Client: The target is a STAS/SEC14 domain-containing protein from Hymenobacter.

Target sequence: MMLRDIPTILMQYDAAAALVRAAWRRGCPLAEFVPSLTRLVAFSCRHPVRYWLMNIDQLPPMGPVEQAWIMESWFPAMAATSVQHLALVLPPDLHNHMVATAPIFNPPTAMTFELHFFPDDATAFDWLLEHDPRRRELWQEWEAELARLHRDAPDCADAYG

Starting minibinder: GYEELLKLAEEIAEKSDDPDLLNLIYFLIYFYKFLVNLAEENGGNEEIAEYAEKVYQVTKDFMKEILEELN

Backbone model:
Amino acid sequence: MMLRDIPTILMQYDAAAALVRAAWRRGCPLAEFVPSLTRLVAFSCRHPVRYWLMNIDQLPPMGPVEQAWIMESWFPAMAATSVQHLALVLPPDLHNHMVATAPIFNPPTAMTFELHFFPDDATAFDWLLEHDPRRRELWQEWEAELARLHRDAPDCADAYG
Amino acid sequence: GYEELLKLAEEIAEKSDDPDLLNLIYFLIYFYKFLVNLAEENGGNEEIAEYAEKVYQVTKDFMKEILEELN
Repeated sequence: MMLRDIPTILMQYDAAAALVRAAWRRGCPLAEFVPSLTRLVAFSCRHPVRYWLMNIDQLPPMGPVEQAWIMESWFPAMAATSVQHLALVLPPDLHNHMVATAPIFNPPTAMTFELHFFPDDATAFDWLLEHDPRRRELWQEWEAELARLHRDAPDCADAYG
Repeated sequence: GYEELLKLAEEIAEKSDDPDLLNLIYFLIYFYKFLVNLAEENGGNEEIAEYAEKVYQVTKDFMKEILEELN
């Protein structure tokens, strides 16, 4: 289901797939980053979530406040959730450069989650849900919500006046 | 260690204003720091410490490659 209670984040949750899929909405201000992601992590603690997909395209440049929050709050919080697979989608040129110089290693069994980087949402989605019977339905649900937002509310900066 | 990675990040930040690159670099540095802290919290767990070292080396190599391209 598409969740709309965090207006800065396009958010999908499916209990049967145990999936959270999130993307930062274009034009949303940096000041909303910590409050929005705090709510997203809190949701991921209160609901069955095994797969966490975040597309970081459209994120504004992070400052010291956001950086400190990631180190001191986000990483420990994610390690305390039920999340097992964390997929981060990067811009393709950045992903290709990183993989060519630094292949990703499997974490030890003492770690609660795997972190992997992908060049697009489709590749990340395949890694998370390759054998899930809801994969196509969930993909179509997200695409329909993108189309709706492009018609009705394309950017955070497009506030109703 | 951690301080060395932060120094490299500052050098990259002086030569690049690409927000995706800078966001990723700091995320990787903080992932390394988190893993170091996690290993310590788990009694100096050798498997976690070894993984942290791999993430450190991957992050360092990536940033050095970036610096070569920026120079």

Consultant: All structures and binding outcomes here are computational predictions, and none has been measured.

Client: What does I48L do for the binder?

Consultant: Predicted binding is essentially unchanged. Ile48, in the binder's third helix, rests against the target's Ala110. Leucine keeps that contact and also reaches Met111, but this exchange of similar hydrophobic side chains brings no clear gain. The starting design remains the incumbent.

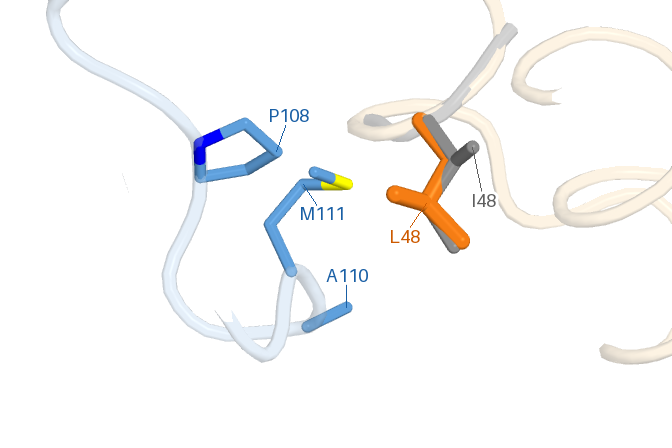
I48L is shown with the old side chain in gray, the new one in orange, and target residues Pro108, Ala110 and Met111 in blue. Each close-up shows one of several predicted models, with close polar atoms joined by dashes; the text goes by what most predictions agree on, which may be fewer bonds.

Client: How about F34W together with D61K?

Consultant: This mutant is a better predicted binder and becomes the incumbent. In the binder's second helix, Phe34 lies against the target's Phe75, Pro76 and Ala79, and the larger tryptophan extends that coverage to Met111 and Phe113. In the third helix, Asp61 has no lasting contact, whereas lysine hydrogen-bonds to the backbone of target Thr101. Either gain could outweigh the contacts lost at binder Phe31 and Glu65, so neither change can take the credit alone.

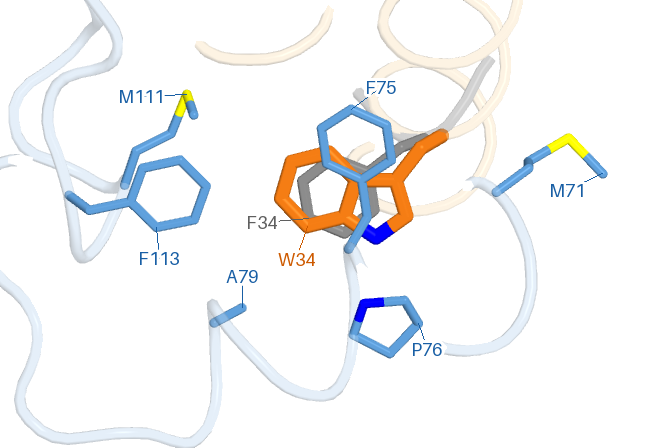
F34W is shown with target residues Phe75, Pro76, Ala79, Met111 and Phe113.

Client: With both in place, what happens with Y30Q?

Consultant: Predicted binding is improved, and the change is carried forward. Tyr30, in the second helix, touches target Gln67 and Met71 and hydrogen-bonds to Gln67. Glutamine keeps both neighbors, though without the hydrogen bond in this model, and binder Trp34 now also meets Met71. A slimmer polar side chain may fit more comfortably here, but the contacts do not settle the reason.

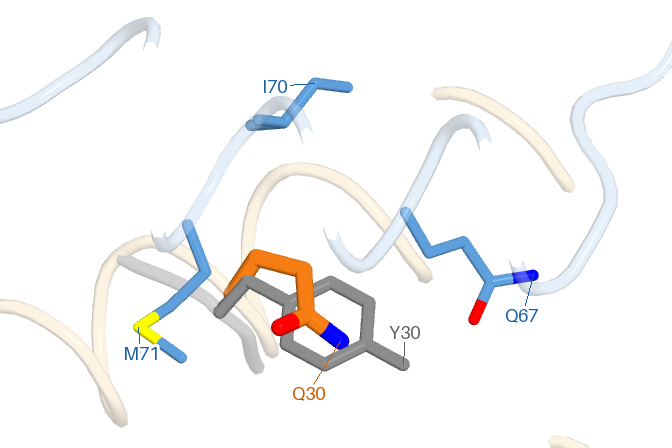
Y30Q appears beside target residues Gln67, Ile70 and Met71.

Client: And adding F62H?

Consultant: It ranks higher, making this mutant the incumbent. Phe62, in the third helix, lies against target His97 and Met98, while the smaller, more polar histidine meets Ala100. Elsewhere, binder Asp20 gains contact with target Leu90 and binder Leu22 with target Pro61, while the binder's Leu24 and Phe27 lose some contacts. The benefit may therefore come from how the whole binder settles.

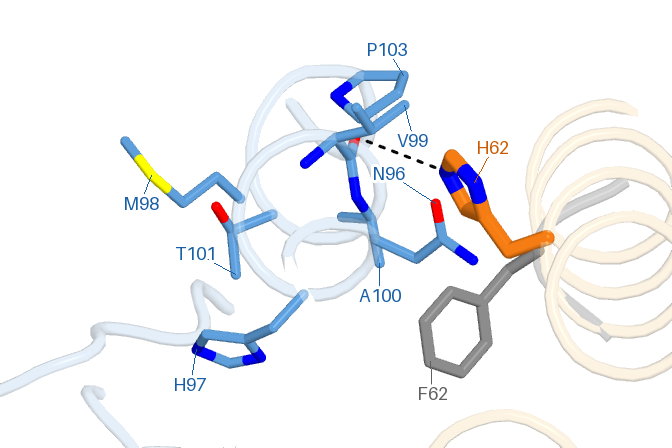
F62H is drawn with target residues including His97, Met98 and Ala100.

Client: What comes of pairing F27L with Y51E?

Consultant: Predicted binding is much weaker, so the incumbent stays. Phe27, in the second helix, sits in a hydrophobic pocket formed by target Ile56, Met62, Ile70, Trp74, Leu88 and Phe117. Leucine reaches only Ile70 and Met71. In the third helix, replacing Tyr51 with glutamate gives up target Ile104 and Met111 while adding hydrogen bonds to Thr109 and the Ala110 backbone. Those bonds apparently cannot repay the lost nonpolar contact, although each change's share is unknown.

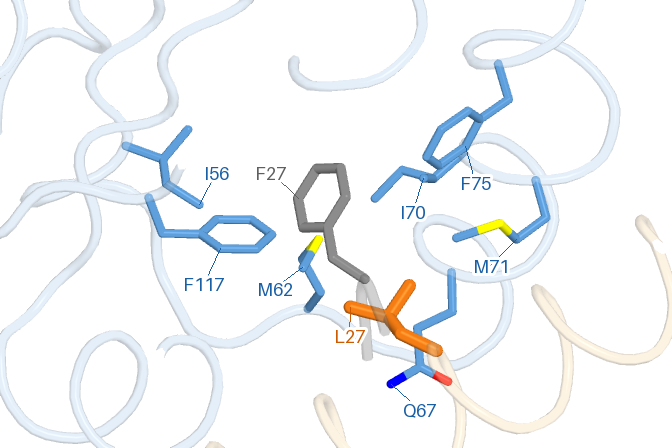
F27L is shown among target residues Ile56, Met62, Ile70, Met71 and Phe117.

Client: How does L35F fare?

Consultant: It ranks far lower and is dropped. The incumbent's Leu35, in the second helix, touches target Met111. With phenylalanine, the binder cannot be placed reliably, so there are no new contacts to interpret. The rigid ring may be a poor match for the space leucine occupies.

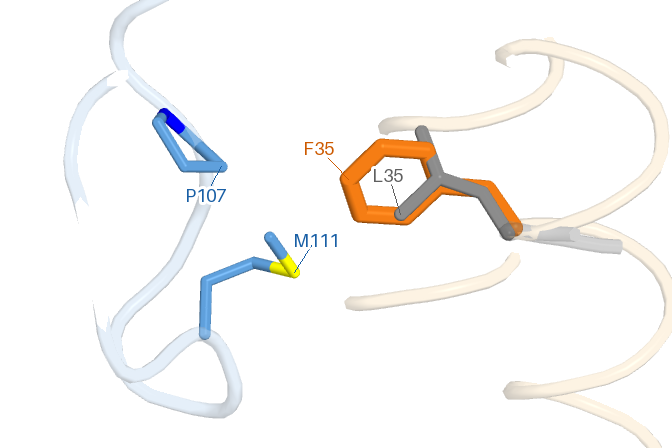
L35F appears with target residues Pro107 and Met111.

Client: What about L24I and F27I together?

Consultant: The mutant is a much poorer predicted binder, and neither change is kept. At position 24 in the second helix, isoleucine retains target Leu90 but trades Phe117 for Leu94. At position 27, it keeps only Met62 and Leu88 of the target pocket. Isoleucine branches close to the backbone and has less reach than phenylalanine, so an underfilled pocket is plausible, but the two effects cannot be separated.

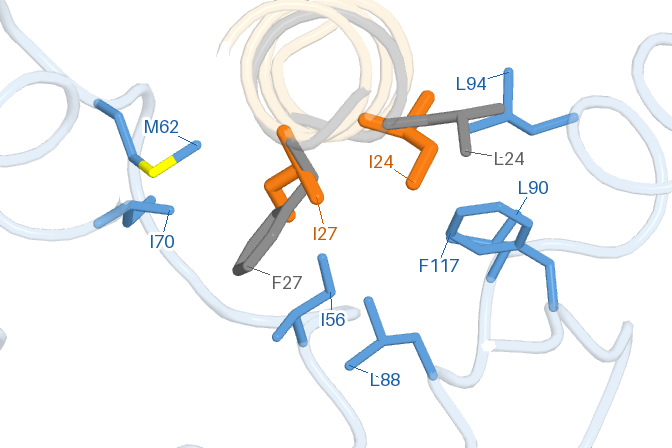
L24I and F27I are drawn with target residues Met62, Leu88, Leu90, Leu94 and Phe117.

Client: What is the effect of N23W?

Consultant: Predicted binding is greatly reduced, so Asn23 stays. From the second helix, this asparagine hydrogen-bonds to the target backbone at Leu59, Pro60 and Met62. Tryptophan touches more hydrophobic residues, including target Ile56 and Leu90, but loses those bonds. This suggests that the loop's backbone needs a compact polar partner more than extra hydrophobic cover.

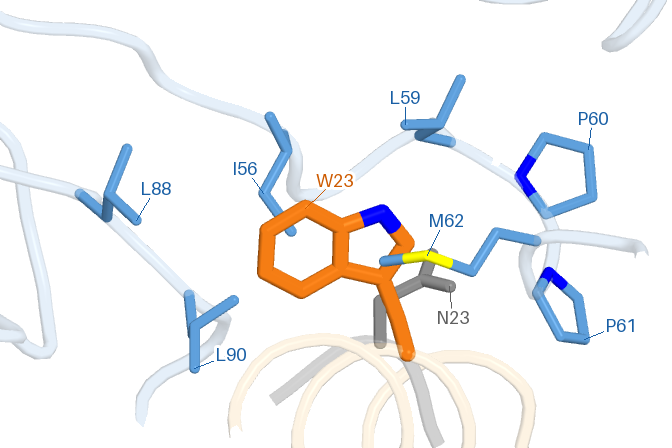
N23W is shown with target residues Ile56, Leu59, Pro60, Pro61, Met62 and Leu90.

Client: And L24W, one position along?

Consultant: That mutant ranks far below the incumbent and is set aside. Tryptophan meets the same target residues as leucine, Leu90 and Phe117, while binder Asp20 loses target Leu90 and binder Phe31 loses target Phe113. The added bulk finds no new partner and may nudge the helix out of position.

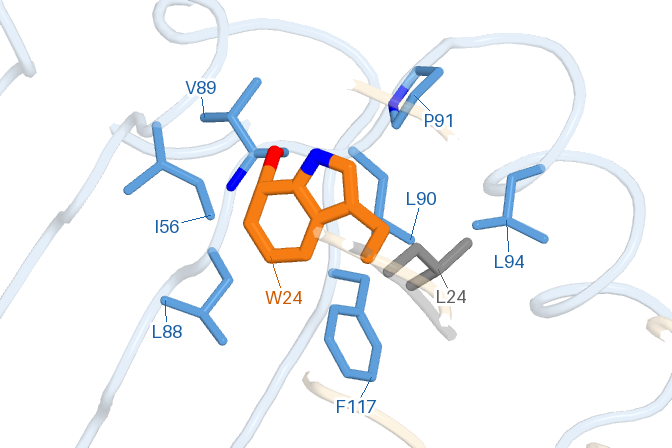
L24W appears among target residues Leu88, Leu90, Leu94 and Phe117.

Client: Where does L35M rank?

Consultant: Far lower, so leucine is retained. Methionine still touches target Met111, but distant contacts disappear, including those of binder Asp20 with target Leu90 and binder Leu22 with target Pro61. So does a hydrogen bond that the incumbent's Gln30 makes to target Gln67. Leucine's particular shape may help seat the binder, though the local contacts do not explain so large a drop.

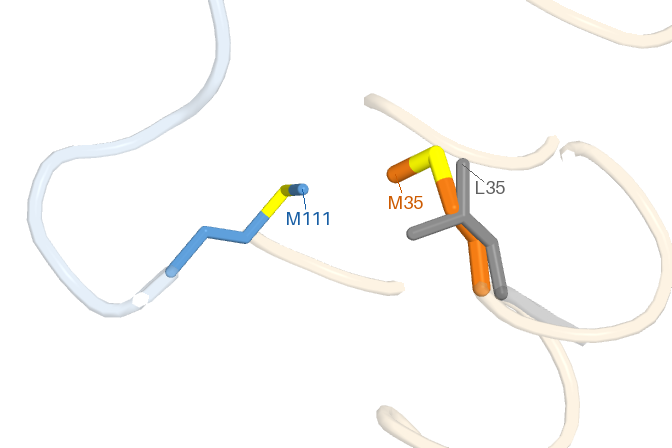
L35M is drawn beside target residue Met111.

Client: What happens with W34S?

Consultant: Predicted binding is far weaker, and the incumbent keeps Trp34. Its broad ring spans target Phe75, Pro76, Ala79, Met111 and Phe113, whereas the serine mutant yields no trustworthy bound structure. A small polar side chain probably cannot cover this hydrophobic patch as phenylalanine or tryptophan does.

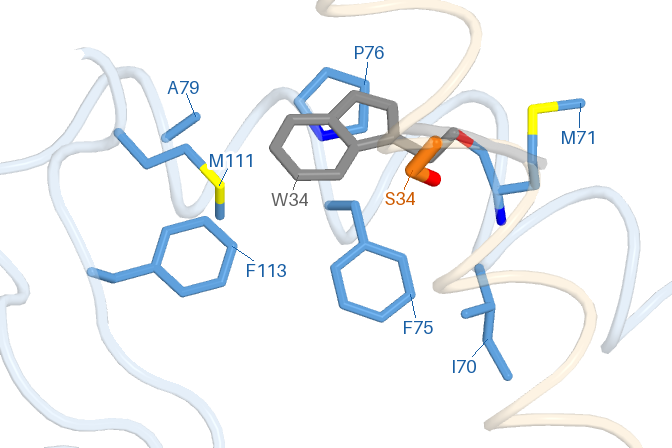
W34S, laid onto the earlier design's pose, is shown with target residues Phe75, Pro76, Ala79, Met111 and Phe113.

Client: How do L35W and V58D do in combination?

Consultant: They make a much poorer predicted binder, and both are discarded. In the incumbent, Leu35 meets target Met111, and Val58 in the third helix only grazes target Ala100 and Pro103. The mutant's placement is too uncertain to read contacts from. Bulk at 35 or a charge near nonpolar surface at 58 could be responsible, or both.

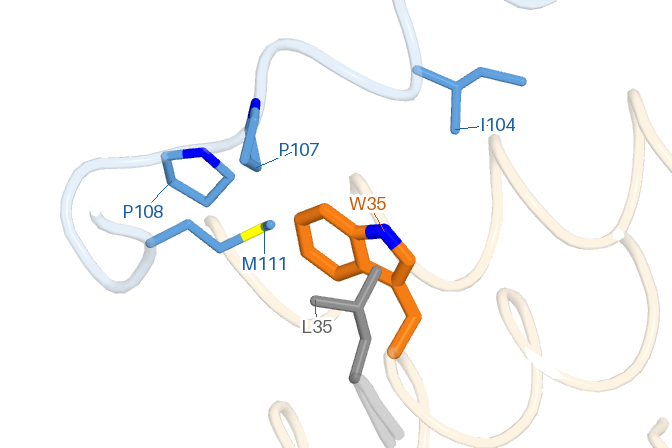
L35W appears with target residues Ile104, Pro107, Pro108 and Met111.

Client: What does Y51A do?

Consultant: It sharply reduces predicted binding and is not kept. Binder Tyr51 lies along a target loop, touching Ile104, Pro107, Pro108 and Met111, of which alanine retains only Pro108. New contacts from binder Phe31, Glu47 and Ile48 do not compensate. As a single change, this supports the idea that the tyrosine's coverage of the loop matters in itself.

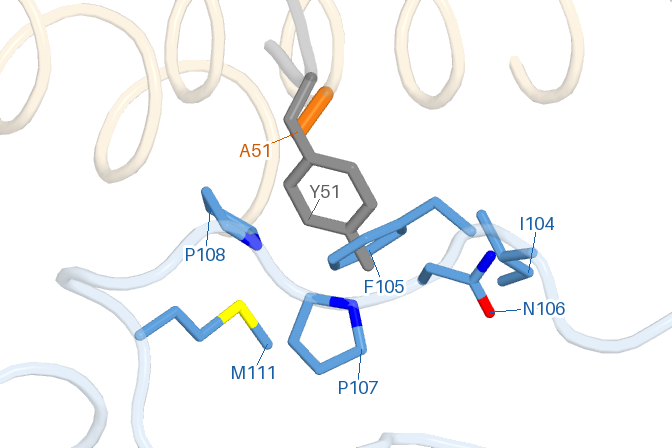
Y51A is drawn against target residues Ile104, Phe105, Pro107, Pro108 and Met111.

Client: And L21M with L35A?

Consultant: The pair ranks much lower, leaving the incumbent in place. Binder Leu21, early in the second helix, normally touches target Leu94, and binder Leu35 touches target Met111. No dependable arrangement emerges for the mutant. Losing Leu35 is a reasonable suspect given the other mutants there, but L21M may contribute too.

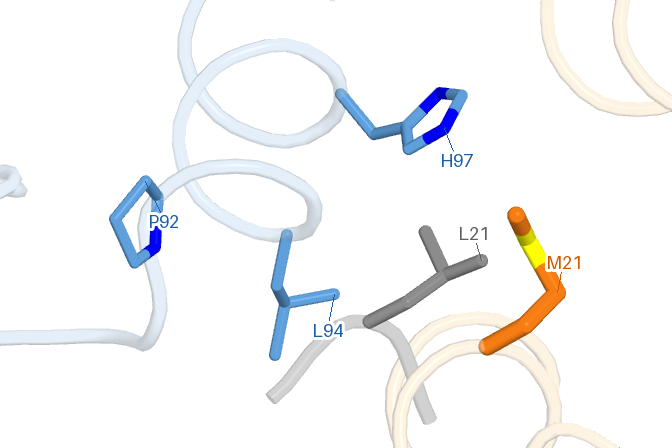
L21M is shown with target residues Pro92, Leu94 and His97.

Client: How does N37Q compare?

Consultant: Predicted binding is about the same, so the incumbent stands. Asn37, in the second helix, only brushes target Met71. The longer glutamine makes fuller contact, while the hydrogen bond between binder Gln30 and target Gln67 is lost. These effects may cancel, or both may be minor.

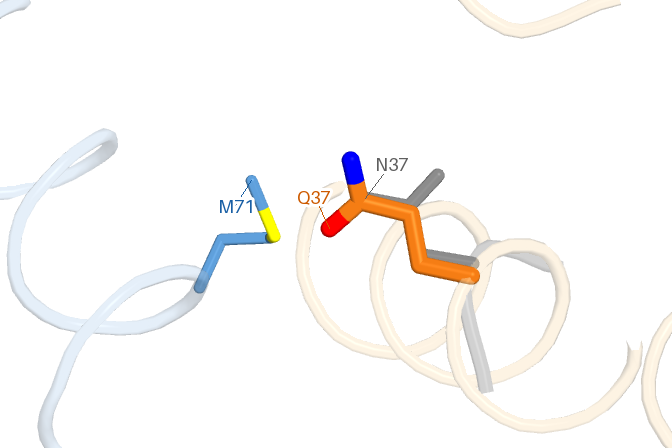
N37Q appears next to target residue Met71.

Client: What about L24N?

Consultant: This is a far poorer predicted binder, and the change is rejected. Binder Leu24 nestles against target Leu90 and Phe117, but with asparagine the complex cannot be modelled with confidence. Asparagine is close to leucine in size, so its polar amide is the likely mismatch. Together with L24W, this suggests that both size and hydrophobicity matter here.

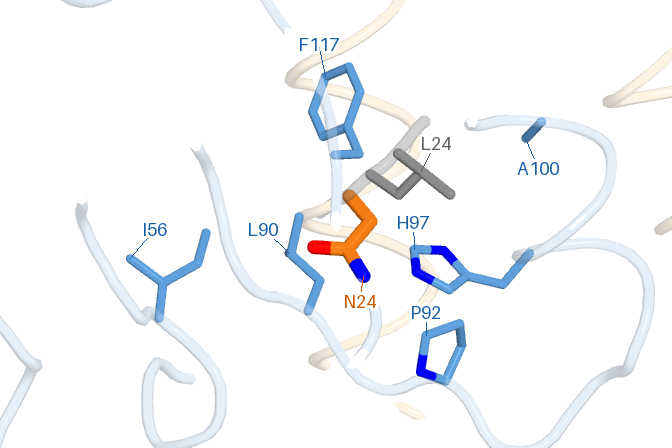
L24N, laid onto the earlier design's pose, is drawn with target residues Ile56, Leu90 and Phe117.

Client: Which design is best overall?

Consultant: The one carrying Y30Q, F34W, D61K and F62H. Its predicted binding is much stronger than the starting design's, and its interface is modelled with confidence.

Final sequence: GYEELLKLAEEIAEKSDDPDLLNLIYFLIQFYKWLVNLAEENGGNEEIAEYAEKVYQVTKKHMKEILEELN

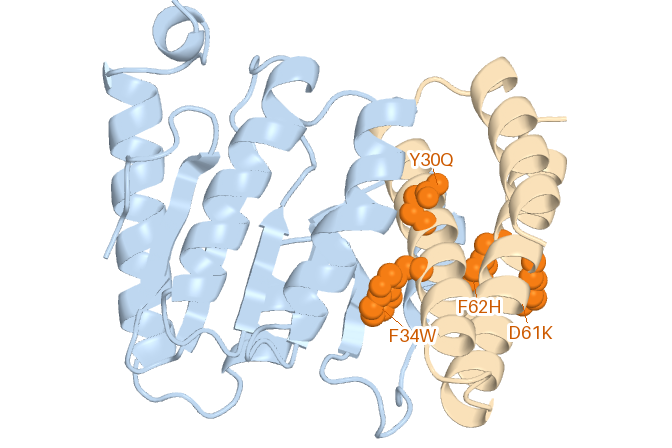
The whole final complex is shown with the target in pale blue, the binder in pale orange and the side chains that differ from the start as orange spheres.

Client: So what does this target want from a binder?

Consultant: The predictions favor a helix with well-fitted hydrophobic side chains and a polar anchor. On the binder, that means Asn23 to hydrogen-bond with the target backbone around Pro60, Leu24 against target Leu90 and Phe117, and the Phe27 ring in the neighboring pocket. It also means a large aromatic at 34 over the target's Phe75 patch, and leucine at 35 beside target Met111. From the third helix, Tyr51 covers the target loop around Pro107.

Smaller, polar residues are favored over the original aromatics at binder positions 30 and 62. Lys61 is less certain, since it arrives with Trp34 and has no steady contact in the final model. Positions 37 and 48 tolerate conservative changes without clear benefit.

The predictions argue against shrinking the aromatics at 34 and 51, and probably at 27, which changes only in paired mutants. They also disfavor trading Asn23's hydrogen bonds for bulk, making position 24 large or polar, and replacing Leu35, even with something as similar as methionine.